Scientist: A histidine on one of the target's helices meets a leucine, an isoleucine and a tryptophan from the binder. The target is a BLUF domain-containing protein from Hyphomicrobiales, and the design is an 86-residue minibinder.

The target sequence is: MIYYSRNAIKELQKPIKAEVRSILDQSARNNPPLGITGALLFNGTFFAQILEGDRKAVTETFCRISNDPRHTDIVIMEMRPIDRRRFSDWCLAFAGHSDEIDQLYVKYGLTVSFNPAKMTARSLLEFVDELFEHDEYVTRPCTDHAAIAAAVRAARA

The starting binder is: SKRDELHNQIIKELEQAKAILEKLLANPSTRKEMQEAIDKSTALMFKFLKKLPLMTKKQKNKILDVIEEILDIIMDLWVKMIFQGQ

Predicted starting complex, target first:
Amino acid sequence: MIYYSRNAIKELQKPIKAEVRSILDQSARNNPPLGITGALLFNGTFFAQILEGDRKAVTETFCRISNDPRHTDIVIMEMRPIDRRRFSDWCLAFAGHSDEIDQLYVKYGLTVSFNPAKMTARSLLEFVDELFEHDEYVTRPCTDHAAIAAAVRAARA
Amino acid sequence: SKRDELHNQIIKELEQAKAILEKLLANPSTRKEMQEAIDKSTALMFKFLKKLPLMTKKQKNKILDVIEEILDIIMDLWVKMIFQGQ
């Protein structure tokens, strides 16, 4: 599944770093047990997310995401079966500015910033693939972090 | 006792790892430095989780408290890395 939405964090008058931390924490906790992989891209205006996994798990995850007040105007770009995963884990990337990223925007027909509303699902996937060749732009919440957190909860019980 | 000595060594090593992560969070640091410290702290936390059965309940809970603090700092380091390319 691929969707984009408008980032509402600024309109809610919430600190962006704290809300990104909250998104990371929720995703690291929820996605591995459900077998969800993919990527979330964002800037000040947009979110775009790719979710891979079992059809029921992806649907349930999307339903929870659709109720999150931190974004609005959600548009599904694509929902299709896949034969193999494109992503080995769930990743987060800030679609910001650098010489390399700005050239990538131009390549994908964007003017000065990430705008998934001007992209196809295919072009978004290709953009993400190229962006993720640059480790400096991608954060991969470690599966080990989630495993340690779960082991801590189990040991306390 | 030998249990108490092991516990004190575990706490010392975890607090040292925590201090390194706190320093990287509070100061200018590269993505490589942060990721290397996260990887080392992760390996250490797995190592000491395996030693929890050797501990009393009170000692176990103290070790788990420090591990949770380290996990929390790692989350903040990931946020730092996300915005560092801006």

How do they fit together?

Colleague: That histidine is His145. The binder's third helix runs past it, from target Arg156 to Phe42 and Phe94, while its second helix covers target Asp144 and Ile148. All structures and effects here are computed predictions, with no experiment to confirm them.

Scientist: The first step swaps R31K and M45Q into the binder. What happens?

Colleague: Predicted affinity rises, and this becomes the current lead. On the second helix, Lys31 keeps arginine's hydrogen bonds to the backbone of target Asp135 and Val138, but leans on Asp135 instead of Glu136. Gln45 rests on target Ile148, as methionine did. Such similar contacts leave the gain unexplained, and neither swap can claim it alone.

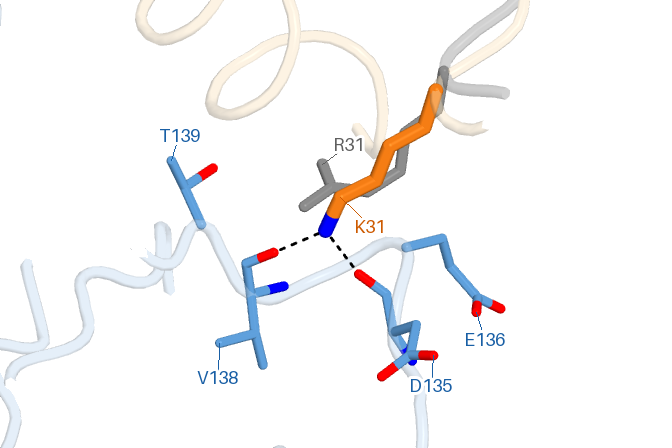
R31K beside target Asp135, Glu136, Val138 and Thr139, with the old side chain gray, the new one orange and target residues blue. Each close-up shows one of several predicted models, with close polar atoms joined by dashes; only those that persist from model to model count as bonds in the text.

Scientist: What about W78M, F83Y and Q86L?

Colleague: They bring a large predicted loss. Trp78 spreads its rings across target Thr139, Pro141, Cys142 and His145, whereas slender methionine reaches only Pro141 and Leu24. Tyr83 loses target Phe42, and Leu86, in the tail, stays on target Phe94. Poorer aromatic packing is a plausible cause.

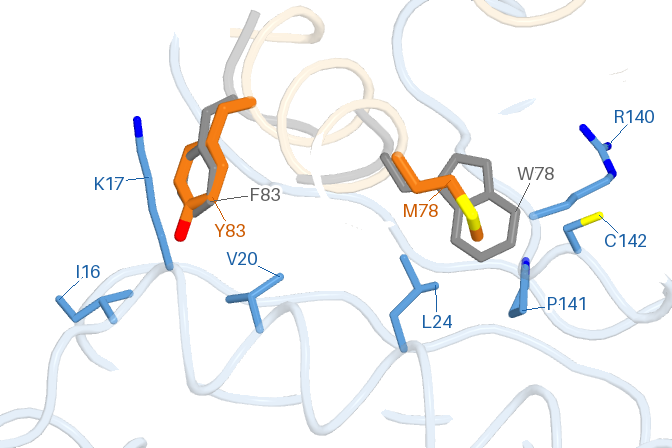
W78M and F83Y among target Ile16, Lys17, Val20, Leu24 and Pro141.

Scientist: And L49A with V79I?

Colleague: The pair scores below the current lead. Alanine at 49, on the second helix, is too short to retain leucine's contact with target Ile148. Ile79, on the third, adds target Val20 to Lys17 and Arg21, but binder Ile82 comes off target Leu24. Either swap could be responsible.

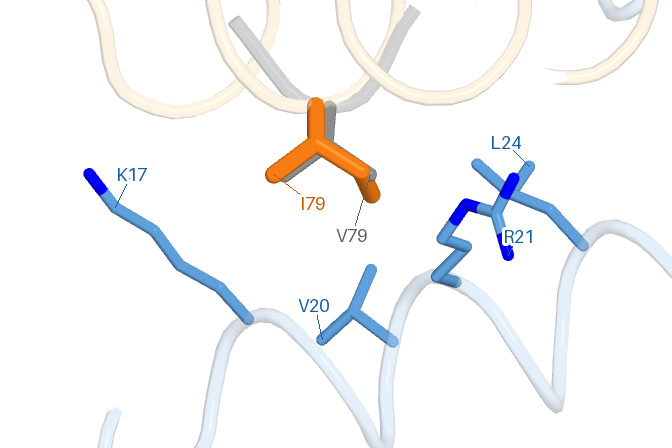
V79I with target Lys17, Val20, Arg21 and Leu24.

Scientist: What does D72A do?

Colleague: Predicted affinity holds level, so the lead stands. Alanine gives up the salt bridge to target Arg21 but keeps the backbone hydrogen bond. The charge seems dispensable, perhaps because binder Asp76 pairs with the same arginine.

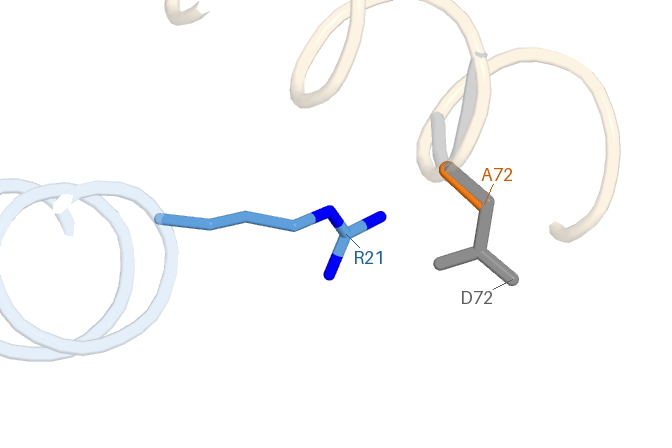
D72A beside target Arg21.

Scientist: How does N61Y fare?

Colleague: It scores about the same and is not kept. Asn61, early in the third helix, only grazes target Arg156, while tyrosine lies against it. Aromatic rings often suit arginine, but this contact apparently adds little.

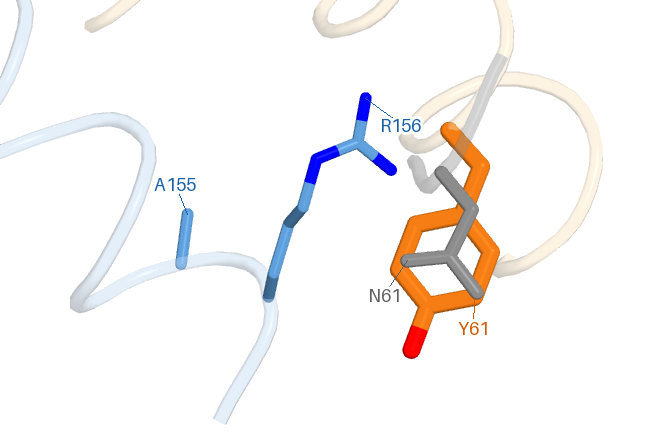
N61Y near target Ala155 and Arg156.

Scientist: And V79N?

Colleague: That is expected to reduce affinity. Asparagine hydrogen-bonds to the target backbone at Lys17 and Arg21, yet no longer packs against Lys17. Valine's nonpolar fit along those long side chains may be worth more than bonds that require an amide to shed water.

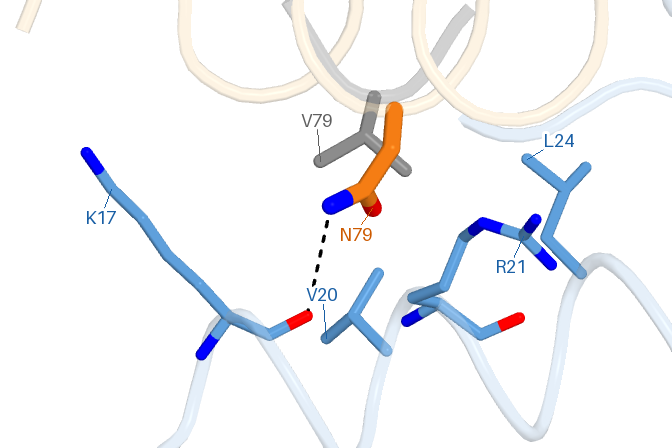
V79N facing target Lys17, Val20, Arg21 and Leu24.

Scientist: What comes of I82T?

Colleague: A predicted gain, making a new lead. Near the end of the third helix, threonine lets go of target Leu24, still touches Phe42 and Leu92, and hydrogen-bonds to Thr139, which isoleucine only rested against. Its methyl and hydroxyl probably suit this partly polar patch. Binder Met75 also picks up target His145.

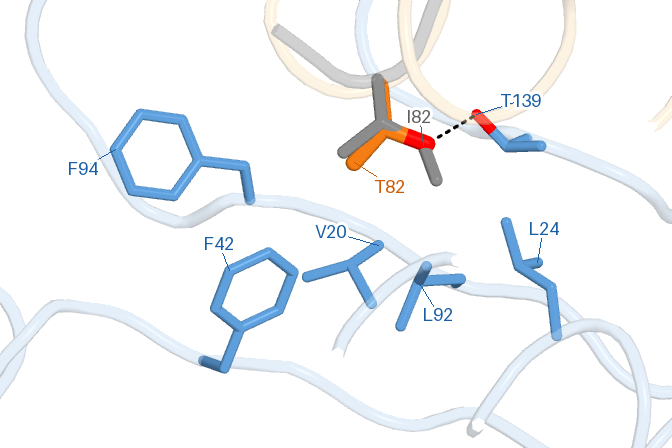
I82T among target Leu24, Phe42, Leu92 and Thr139.

Scientist: What about G85N?

Colleague: Predicted affinity hardly moves, and the lead keeps glycine. In the tail, both residues merely brush target His97 and Ser98, with asparagine also skimming Glu136 and Tyr137. A salt bridge appears between binder Lys31 and target Asp135, without evident benefit.

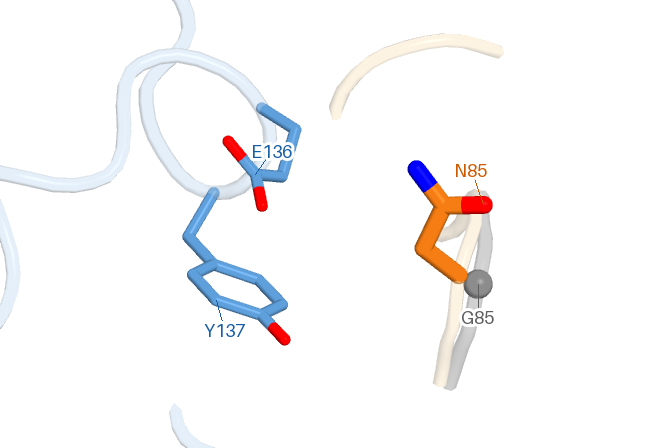
G85N near target Glu136 and Tyr137.

Scientist: And L64R with E68P?

Colleague: Together they score far below the current lead. Arg64 loses leucine's hold on target Val152 and, despite a backbone hydrogen bond, puts positive charge beside target Arg156. Pro68 drops glutamate's salt bridge to that arginine and may distort the third helix.

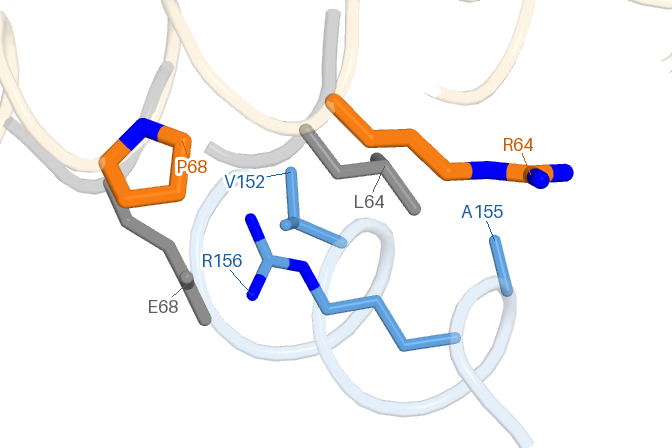
L64R and E68P opposite target Val152, Ala155 and Arg156.

Scientist: The next step combines L71S, W78L and V79K. What is the result?

Colleague: Predicted affinity falls steeply. Leu71 sits against target His145, Ile148 and Ala149, which serine can scarcely reach. Leu78 retains only target Thr139 from tryptophan's broad footprint. Lys79 keeps valine's neighbours but brings a like charge to target Lys17 and Arg21. All three could contribute.

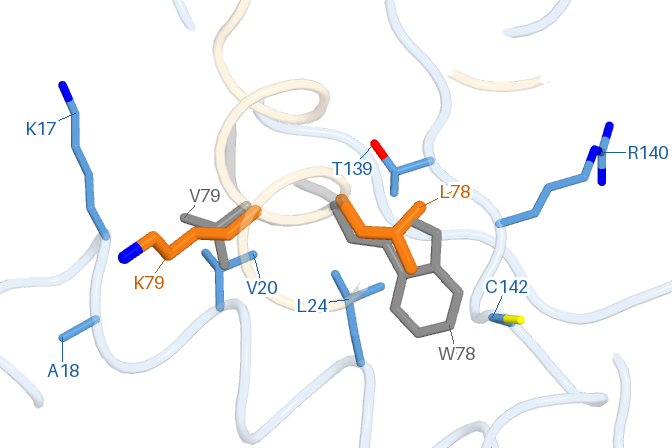
W78L and V79K with target Lys17, Val20, Leu24, Thr139 and Cys142.

Scientist: What does E68Q do?

Colleague: No real change is predicted, so Glu68 stays. Glutamine loses the salt bridge to target Arg156 and most of the contact with Val152, while binder Leu64 gains a backbone hydrogen bond to Arg156. Lost charge alone therefore seems unlikely to explain the L64R and E68P result.

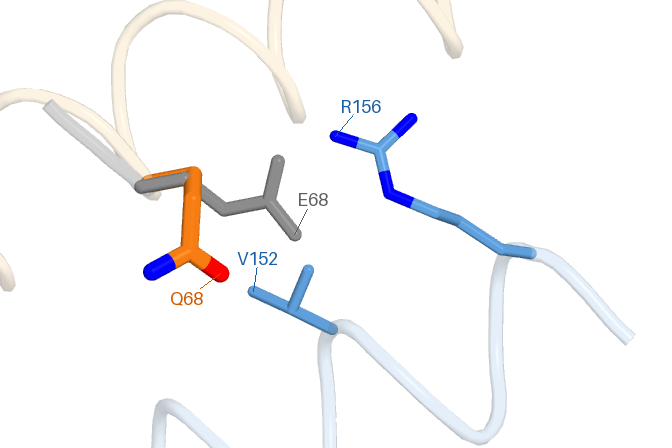
E68Q beside target Val152 and Arg156.

Scientist: And L52K?

Colleague: The predicted loss is large, and the variant has no reliable placement on the target. Leu52, on the second helix, only skims target Ala155, so its contacts don't explain this. It might support the binder's own fold, but that is conjecture.

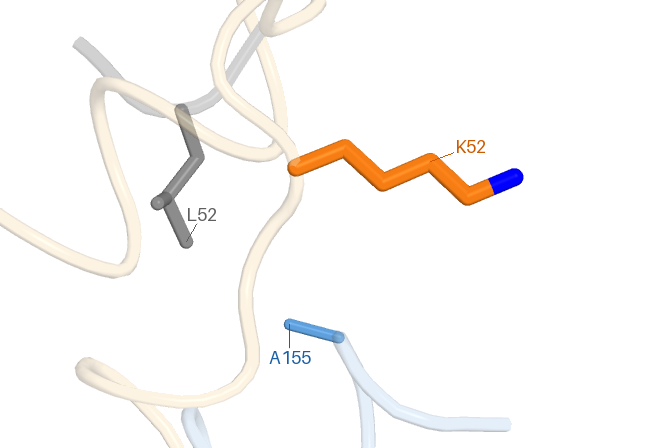
L52K near target Ala155, with the variant laid onto the earlier design's pose.

Scientist: How about F46R, N61W and D76P?

Colleague: These are expected to reduce affinity greatly. Arg46 keeps phenylalanine's partners, target Asp144 and Ile148, and adds a salt bridge to the aspartate. Trp61 lies on target Arg156, as the harmless tyrosine did. With Pro76, however, both Asp76's and Asp72's salt bridges to target Arg21 disappear. That, helix strain or the missing Phe46 ring could be the cost.

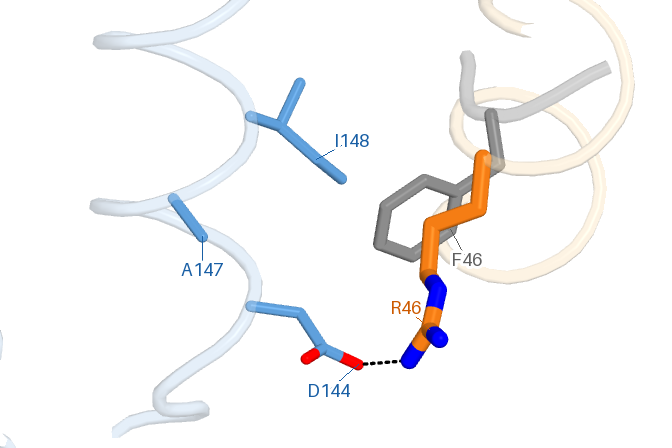
F46R beside target Asp144, Ala147 and Ile148.

Scientist: And Q45R with F83N?

Colleague: Predicted affinity falls sharply. Arg45 remains on target Ile148, but Asn83 abandons the patch phenylalanine covers: target Lys17, Val20, Phe42 and Phe94. The binder shifts, and its Lys31 and Leu71 lose their hydrogen bonds to the target. The ring may anchor this end, though it is never swapped alone.

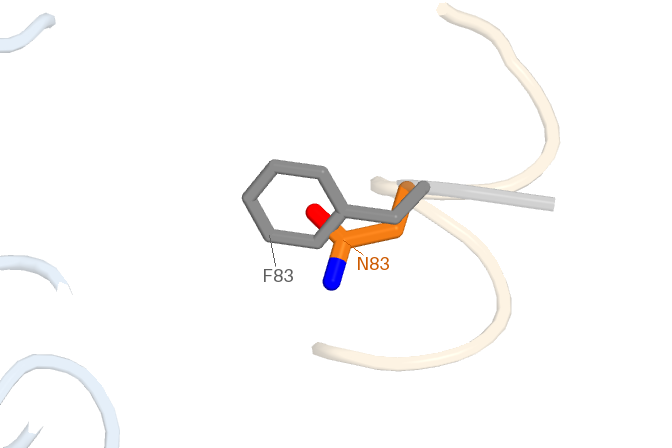
F83N, with the old binder laid onto the new pose and no target residue close enough to draw.

Scientist: What about L21N and T82I?

Colleague: They score below the current lead. Binder position 21, on the first helix, has no lasting target contact either way. Ile82 regains target Leu24 but forfeits the hydrogen bond to Thr139. That fits the earlier preference for threonine, although L21N may contribute.

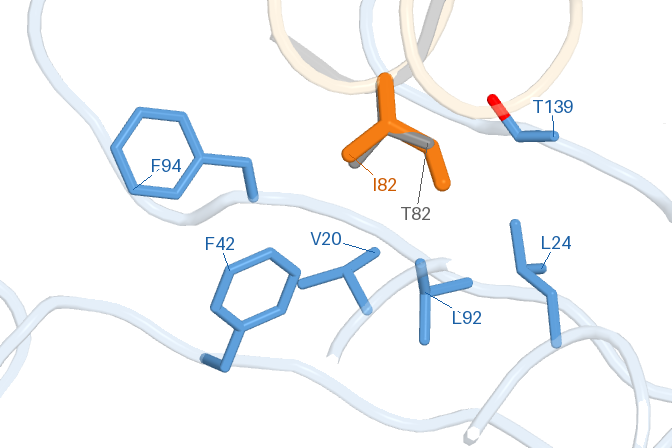
T82I among target Leu24, Phe42, Leu92 and Thr139.

Scientist: And D76E with V79L?

Colleague: A large predicted loss follows. Glu76 preserves the salt bridge to target Arg21, and Leu79 touches target Lys17, Val20 and Arg21 just as valine does. Binder Met75 leaves target His145, but the contacts hardly account for so much. The longer side chains may fit less well.

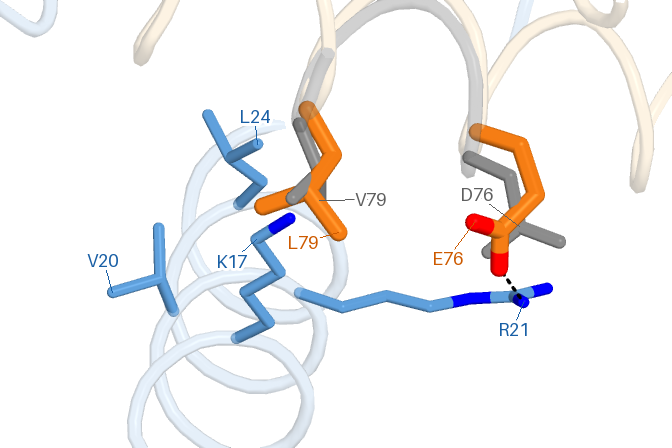
D76E and V79L facing target Lys17, Val20, Arg21 and Leu24.

Scientist: What happens with T42Q, M75P and G85N?

Colleague: The trio is expected to enhance affinity and takes the lead. Gln42, on the second helix, extends threonine's contact with target Asp144 to Cys142 and Ile148. Pro75 releases target Leu24 but keeps Arg21, Asp25 and His145. Asn85 now hydrogen-bonds to the backbone of target Glu136 and rests on Tyr137. Meanwhile, binder Leu71 loses its hydrogen bond and Asp72 its salt bridge. G85N alone was neutral, so the gain presumably needs at least one of the other swaps.

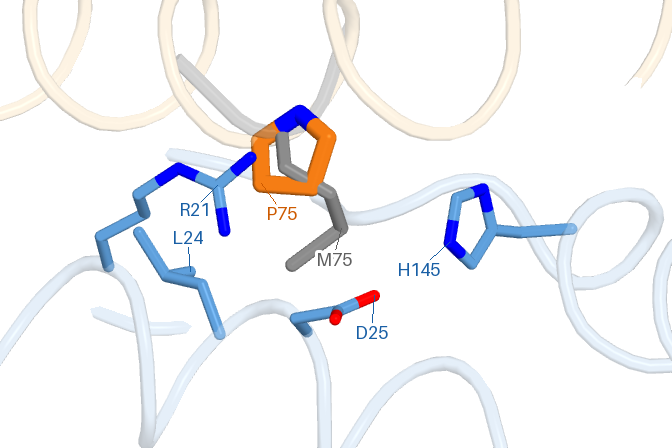
M75P among target Arg21, Leu24, Asp25 and His145.

Scientist: Which design is best overall?

Colleague: That one, carrying R31K, T42Q, M45Q, M75P, I82T and G85N. It scores far above the start, with a confidently predicted interface.

Its sequence is: SKRDELHNQIIKELEQAKAILEKLLANPSTKKEMQEAIDKSQALQFKFLKKLPLMTKKQKNKILDVIEEILDIIPDLWVKMTFQNQ

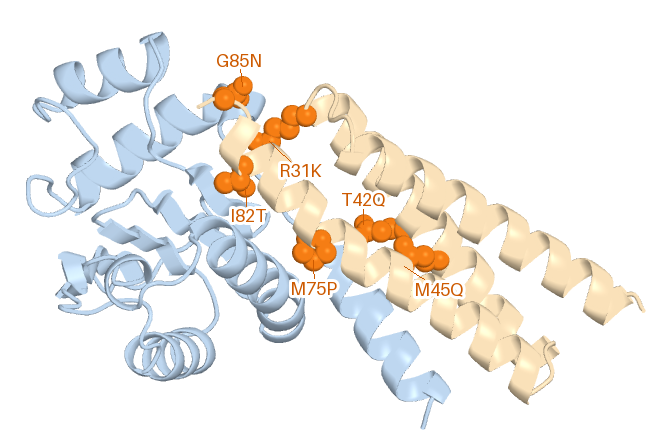
The final complex, with the target pale blue, the binder pale orange and side chains that differ from the start as orange spheres.

Scientist: So what does this target want from a binder?

Colleague: The predictions favor a mainly nonpolar face with well-placed polar groups. The clearest preferences are threonine at 82, bonding to target Thr139, and valine over asparagine at 79, beside target Lys17 and Arg21. Combined swaps suggest keeping Trp78 and Leu71 around target His145, Phe83 against target Val20, Phe42 and Phe94, Phe46 and Leu49 on target Ile148, and Leu64 on target Val152.

Among polar residues, the favored design has Lys31 and Asn85 bonding to the target backbone, Gln42 and Gln45 on target Ile148, and Asp76 paired with target Arg21. The charges at 68 and 72 each look optional.

The predictions argue against lysine at 52 and, less directly, against shrinking the large hydrophobic residues, enlarging Val79 or placing positive charge beside the target's arginines. Proline seems to depend on position: it is accommodated at 75, but at 68 or 76 it appears only in designs with large predicted losses.